Student: How does a binder grip a site that mixes exposed grease with charge? The target is a DUF2147 domain-containing protein from Candidatus Paracaedibacteraceae, and the binder is a 94-residue minibinder.

Target: MKTFFSMILMTGAVFAFNPEGYWFTANNDAKVHITKRGDALFGTIVDLKEKCRDGKPKVDMETNQPTIGLEIVKNFKPDGENRWAEGTVRDPKEGKTYSGTIEMPNDNQLHLRGFVGIELFGRTSEWHRATKDAKIPGSESDTTCSK

Starting binder: DSMFFSYTPEERREVKELAEELAEGPEELRDFLRSLRRELGLPREPRARRRAIKLFEDIAEELIRIFEFFGYSEEFIEEAGEILEDFLEELRRQ

Tutor: It has to accommodate both: the target's hydrophobic Leu120 and Phe121 lie near Arg113, Arg123 and a strand offering backbone hydrogen bonds. Every structure and binding effect here is a computational judgment, not a measurement.

Student: The opening step combines p.Leu55Ile and p.Glu62Trp. In binder helix 3, Leu55 touches target Gly117, while Glu62 lies against Phe121 and pairs with Arg123. Would the variant lose grip?

Tutor: Yes, its predicted grip loosens greatly, and no reliable binding arrangement emerges. Trading a salt bridge for a bulky ring may be responsible, but Ile55 could contribute.

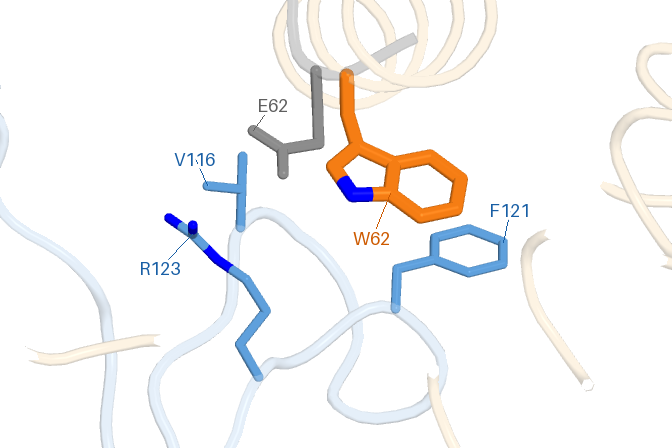
The p.Glu62Trp swap near target Val116, Phe121 and Arg123, with the old side chain gray, the new orange and target residues blue. The close-ups each come from a single predicted structure, whose polar contacts are dashed; the text counts only contacts that most of the models share.

Student: Take p.Ser2Thr, p.Met3Leu and p.Val15Gln. In the binder's N-terminal loop, Ser2 and Met3 hydrogen-bond to target Asp91, and Met3 touches Pro92. Val15, in helix 1, grazes target Leu120. Does this hold more tightly?

Tutor: Seemingly not; the modelled grip loosens. Thr2 trades its hydrogen bond for contact with target Glu94, Leu3 adds Asp29 and Lys93, and Gln15 makes no lasting contact. The lost bond or lost hydrophobic touch may outweigh the additions.

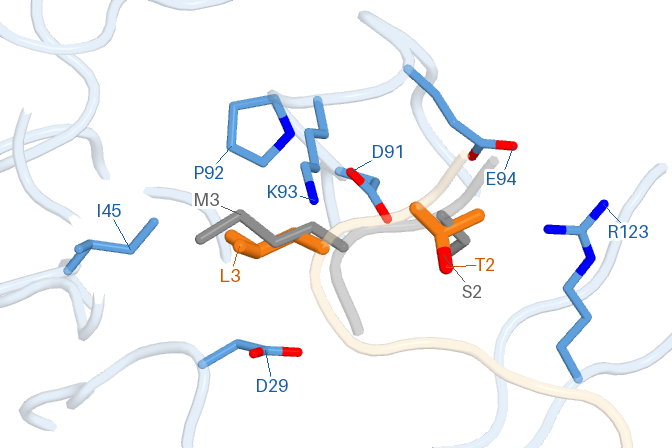
Swaps p.Met3Leu and p.Ser2Thr near target Asp29, Asp91, Pro92, Lys93 and Glu94.

Student: How would you classify p.Phe5Ile with p.Asp58Lys? Binder Phe5 nestles among target Val89, Tyr98, Leu112, Gly114 and Arg123 through Ser125; Asp58 touches Val116.

Tutor: Affinity-reducing, by prediction. Lys58 still touches target Val116, but Ile5 only brushes Glu94 and Arg123. The binder shifts, its Phe4 moving onto target Val89 and Tyr98. Isoleucine probably cannot fill the ring's space.

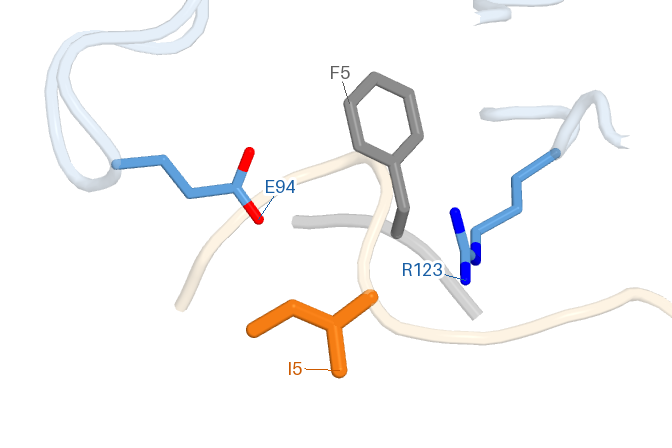
The p.Phe5Ile swap near target Glu94 and Arg123, with the old binder superimposed on the new pose.

Student: Rate p.Glu61Gln with p.Arg65Ser. These helix 3 residues form salt bridges with target Lys96 and Glu94, respectively, and Arg65 also sits near Lys96.

Tutor: Neutral in the predictions, so the incumbent, our best design so far, stays. Both bridges vanish, and Ser65 just skims target Lys96. They may be worth little, or relieving the repulsion between Arg65 and Lys96 may compensate.

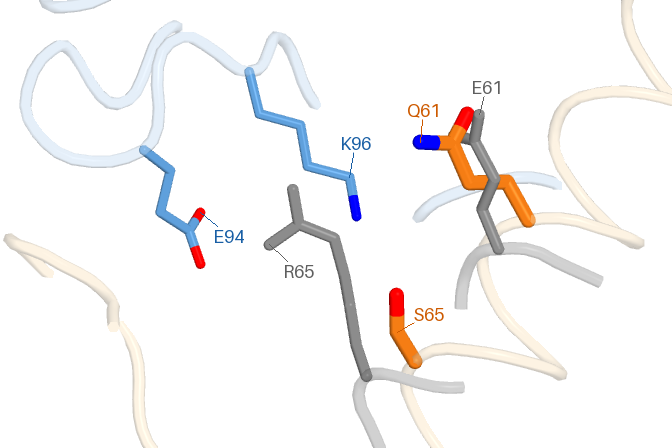
Swaps p.Arg65Ser and p.Glu61Gln near target Glu94 and Lys96.

Student: Does p.Glu14Ala with p.Glu61Asp gain or lose affinity? Glu14, in binder helix 1, has no persistent contact; Glu61 pairs with target Lys96.

Tutor: It gains predicted affinity and becomes the incumbent. Ala14 lightly touches target Leu120, Asp61 lets go, and binder Glu62 picks up Lys96. Removing charge beside a hydrophobic residue may help, though neither swap is isolated.

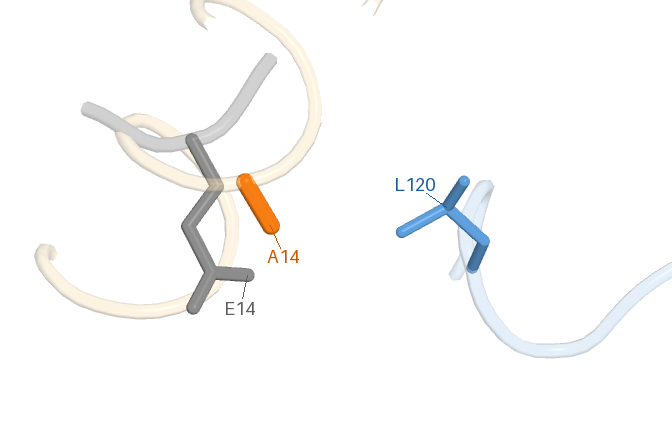
The p.Glu14Ala swap beside target Leu120.

Student: Would p.Ala14Glu, p.Gly25Asn and p.Asp61Glu cost grip? Binder Ala14 grazes target Leu120, while Asp61 and the loop residue Gly25 make no regular contact.

Tutor: Yes, the computed grip loosens. Glu61 regains target Lys96, Glu14 brushes Leu120, and Asn25 stays unengaged. Restoring that bridge seems insufficient, although Asn25 muddies this reversal of the previous step.

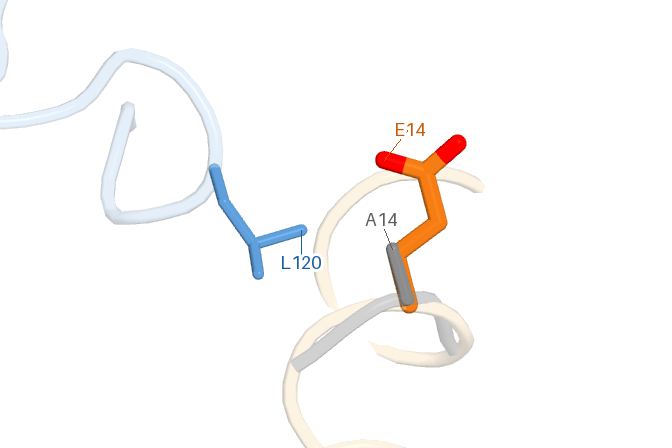
The p.Ala14Glu swap beside target Leu120.

Student: Does p.Phe4His hold on more tightly? Binder Phe4 rests against target Thr25, Ile72, Asp91 and Pro92, and its backbone bonds to Ser125.

Tutor: Seemingly yes, by prediction, and His4 is carried forward. It moves to target Ala26 and Asn27, hydrogen-bonding to the latter, while binder Met3 leaves Pro92 for Ile72 and Trp127. This lone swap earns the credit, perhaps because a polar ring suits that target loop and lets its neighbour repack.

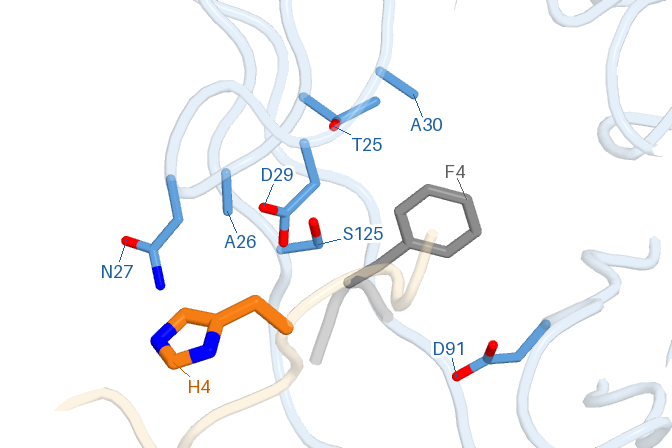
The p.Phe4His swap near target Thr25, Ala26, Asn27, Asp91 and Ser125.

Student: Classify p.Phe5Tyr, p.Tyr7Phe and p.Glu11His together. Binder Phe5 contacts target Leu112, Gly114 and Arg123 through Ser125, and Tyr7 leans on Arg123. Glu11, in helix 1, pairs with target Arg113 and hydrogen-bonds to Thr124.

Tutor: Strongly affinity-reducing in the predictions, with no dependable placement of the binder. Histidine probably cannot replace the acid beside the target's arginines, and Tyr5's hydroxyl may crowd its pocket, but the causes are entangled.

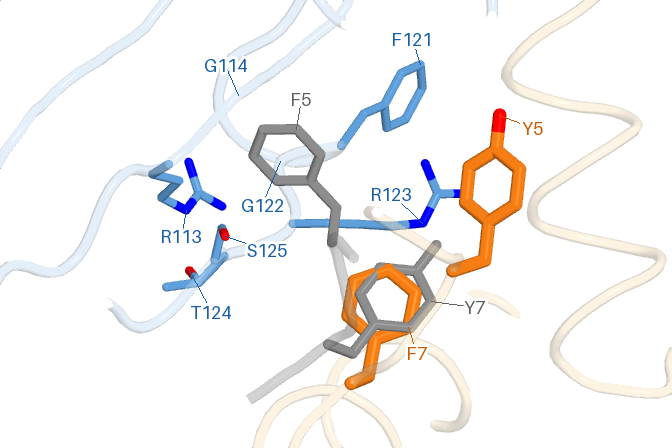
Swaps p.Phe5Tyr and p.Tyr7Phe near target Arg113, Gly114, Arg123 and Thr124, with the variant overlaid on the earlier pose.

Student: Do p.Ser2Arg and p.Ala14Gly help or hurt? Binder Ser2 now only skims target Asp29 and Asp91, as Ala14 does Leu120.

Tutor: Neither, the predictions say, so the incumbent stays. Arg2 touches target Lys93 and pairs with Glu94, while Gly14 still grazes Leu120. An exposed salt bridge may add little, or glycine's cost to the helix may cancel it.

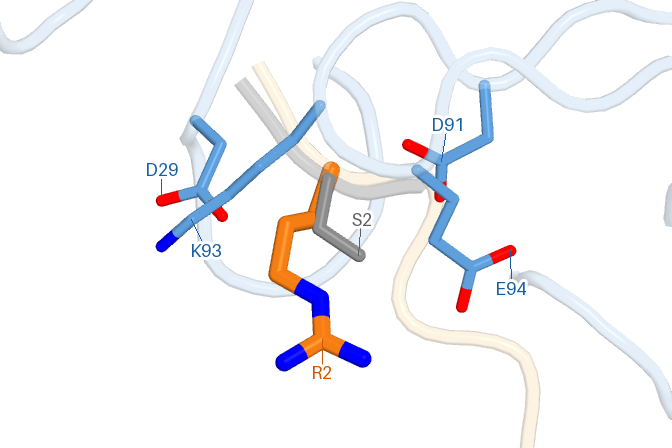
The p.Ser2Arg swap near target Asp29, Asp91, Lys93 and Glu94.

Student: What happens to affinity with p.Phe5Met and p.Glu11Gly? Binder Phe5 occupies the pocket by target Leu112, and Glu11 engages Arg113, Arg123 and Thr124.

Tutor: Predicted affinity falls sharply. Met5 keeps target Gly114, Arg123 and Thr124 but misses Leu112 and Ser125, and Gly11 holds nothing. Binder Thr8 and Leu18 also lose target Thr124 and Leu120, respectively. Two anchors probably weaken at once.

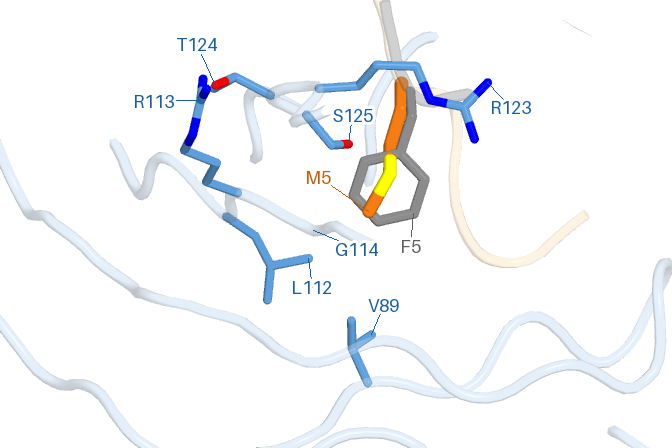
The p.Phe5Met swap near target Leu112, Gly114, Arg123, Thr124 and Ser125.

Student: Would p.Ser2Asp with p.Phe5Arg lose grip? Binder Ser2 is marginally in contact with target Asp29 and Asp91, and Phe5 sits between Leu112 and Arg123.

Tutor: Yes, the modelled grip loosens severely. Asp2 bonds through the backbone to target Thr25, and Arg5 bonds to Tyr98 and Gly114. But Asp2 approaches target Asp91, while Arg5 approaches Arg123 and misses Leu112. Like charges and lost packing plausibly outweigh the new bonds.

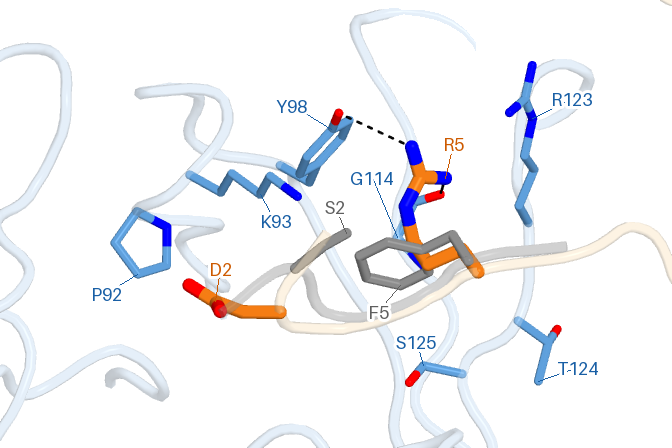
Swaps p.Phe5Arg and p.Ser2Asp near target Pro92, Tyr98, Gly114 and Arg123.

Student: Do p.Ser6Pro, p.Leu55Pro and p.Ile59Leu tighten the hold? Binder Ser6 bonds backbone to backbone with target Thr124. In helix 3, Leu55 grazes target Gly117, and Ile59 meets Gly117, Ile118 and Phe121.

Tutor: Seemingly not; the predicted hold is far weaker, and the complex has no trustworthy geometry. Proline lacks a backbone NH, so it could disrupt both the strand pairing and the helix. Leu59's share is unknown.

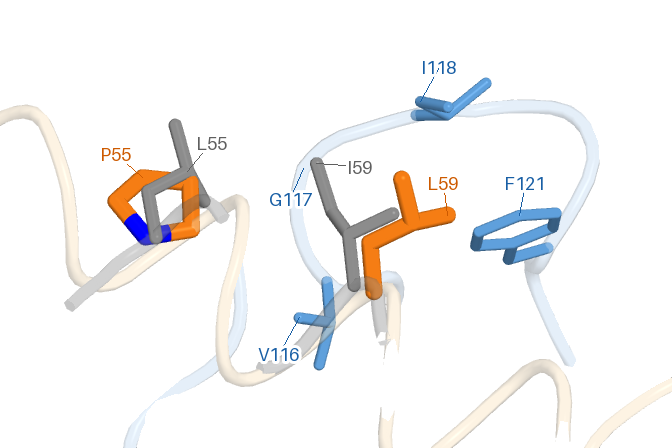
Swaps p.Ile59Leu and p.Leu55Pro near target Val116, Gly117, Ile118 and Phe121, with the variant overlaid on the earlier pose.

Student: Classify p.Ser2Ala, p.Met3Asp and p.Leu40Phe. Binder Ser2 brushes target Asp29 and Asp91. Met3 touches target Ile72, Val89, Asp91 and Trp127, with a backbone bond to Ser125. Leu40, in helix 2, has no stable contact.

Tutor: Affinity-enhancing as computed, making this the incumbent. Ala2 touches target Pro92 and bonds through the backbone to Thr25. Asp3 hydrogen-bonds to target Ala26, Ser125 and Trp127, and Phe40 reaches Ile118. Binder His4 exchanges its bond to Asn27 for a backbone bond to Ser125. The polar network and added hydrophobic cover could both contribute.

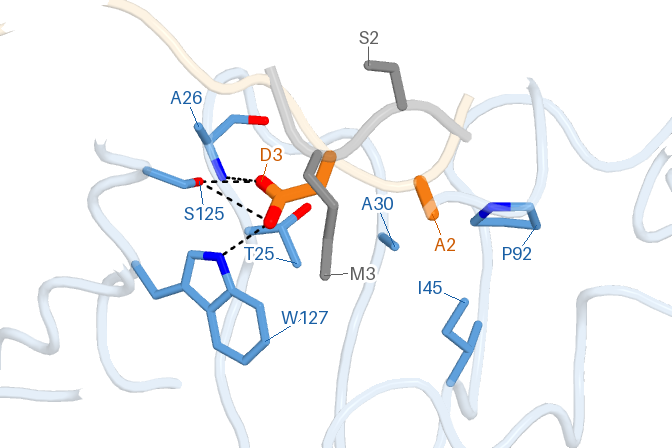
Swaps p.Met3Asp and p.Ser2Ala near target Thr25, Ala26, Pro92, Ser125 and Trp127.

Student: How does p.Ala2Val rate? Binder Ala2 contacts target Thr25 and Pro92.

Tutor: Neutral by prediction, so alanine stays. Val2 adds target Ile45 and Leu48, but binder Asp1 gives up salt bridges with Arg53 and Lys58 for one with Lys93. The changes may offset each other.

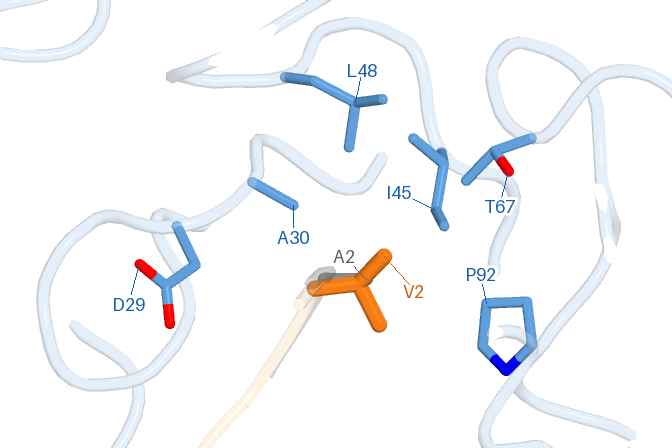
The p.Ala2Val swap near target Ile45, Leu48 and Pro92.

Student: Is affinity gained or lost with p.Leu18Phe, p.Phe40Tyr and p.Leu63Trp? Binder Leu18 covers target Leu120 and Phe121, Phe40 meets Ile118, and Leu63 meets Phe121.

Tutor: Much predicted affinity is lost, and no convincing bound pose appears. All three side chains grow, which may overfill the space around the target's hydrophobic patch or disturb the binder's core.

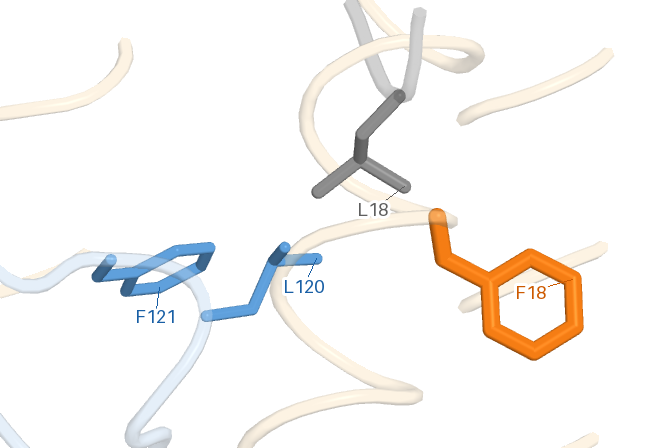
The p.Leu18Phe swap near target Leu120 and Phe121, with the variant overlaid on the earlier pose.

Student: Which design is best overall?

Tutor: The one carrying p.Ser2Ala, p.Met3Asp, p.Phe4His, p.Glu14Ala, p.Leu40Phe and p.Glu61Asp. It is predicted to bind far better than the start, with a confidently modelled interface.

Final binder: DADHFSYTPEERRAVKELAEELAEGPEELRDFLRSLRREFGLPREPRARRRAIKLFEDIADELIRIFEFFGYSEEFIEEAGEILEDFLEELRRQ

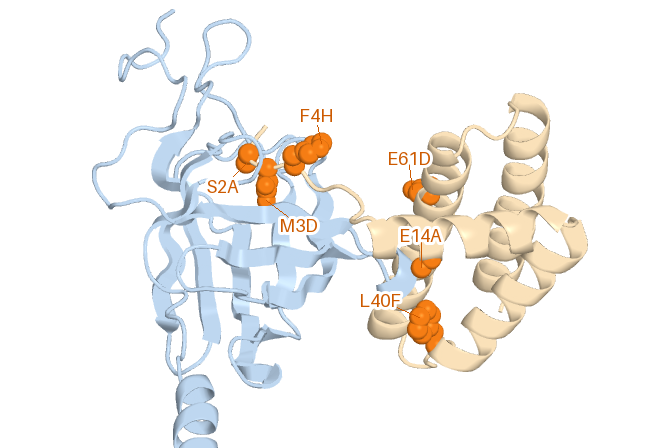
The final complex, with the target pale blue, the binder pale orange and side chains differing from the start as orange spheres.

Student: So what does this target want?

Tutor: The predictions favor a binder loop lying along the target strand from Arg123 to Ser125. Keep Phe5 in the pocket by target Leu112 and Ser6's backbone paired with Thr124. Every replacement of Phe5 fares worse, though always alongside other swaps. Ahead of it, favor an uncharged Ala2 or Val2, a hydrogen-bonding Asp3 and a polar His4, the only improvement shown in isolation.

On the binder's helices, the predictions favor acidic Glu11 and Glu62 facing target Arg113 and Arg123. Hydrophobic Leu18, Leu36, Phe40, Ile59, Leu63 and Ile66 cover target Ile118, Leu120 and Phe121, with a small residue at 14 nearby. The outlying salt bridges from binder positions 61 and 65 seem dispensable. Avoid like charges side by side, proline in the paired segment or helix 3, and piling extra bulk around target Phe121.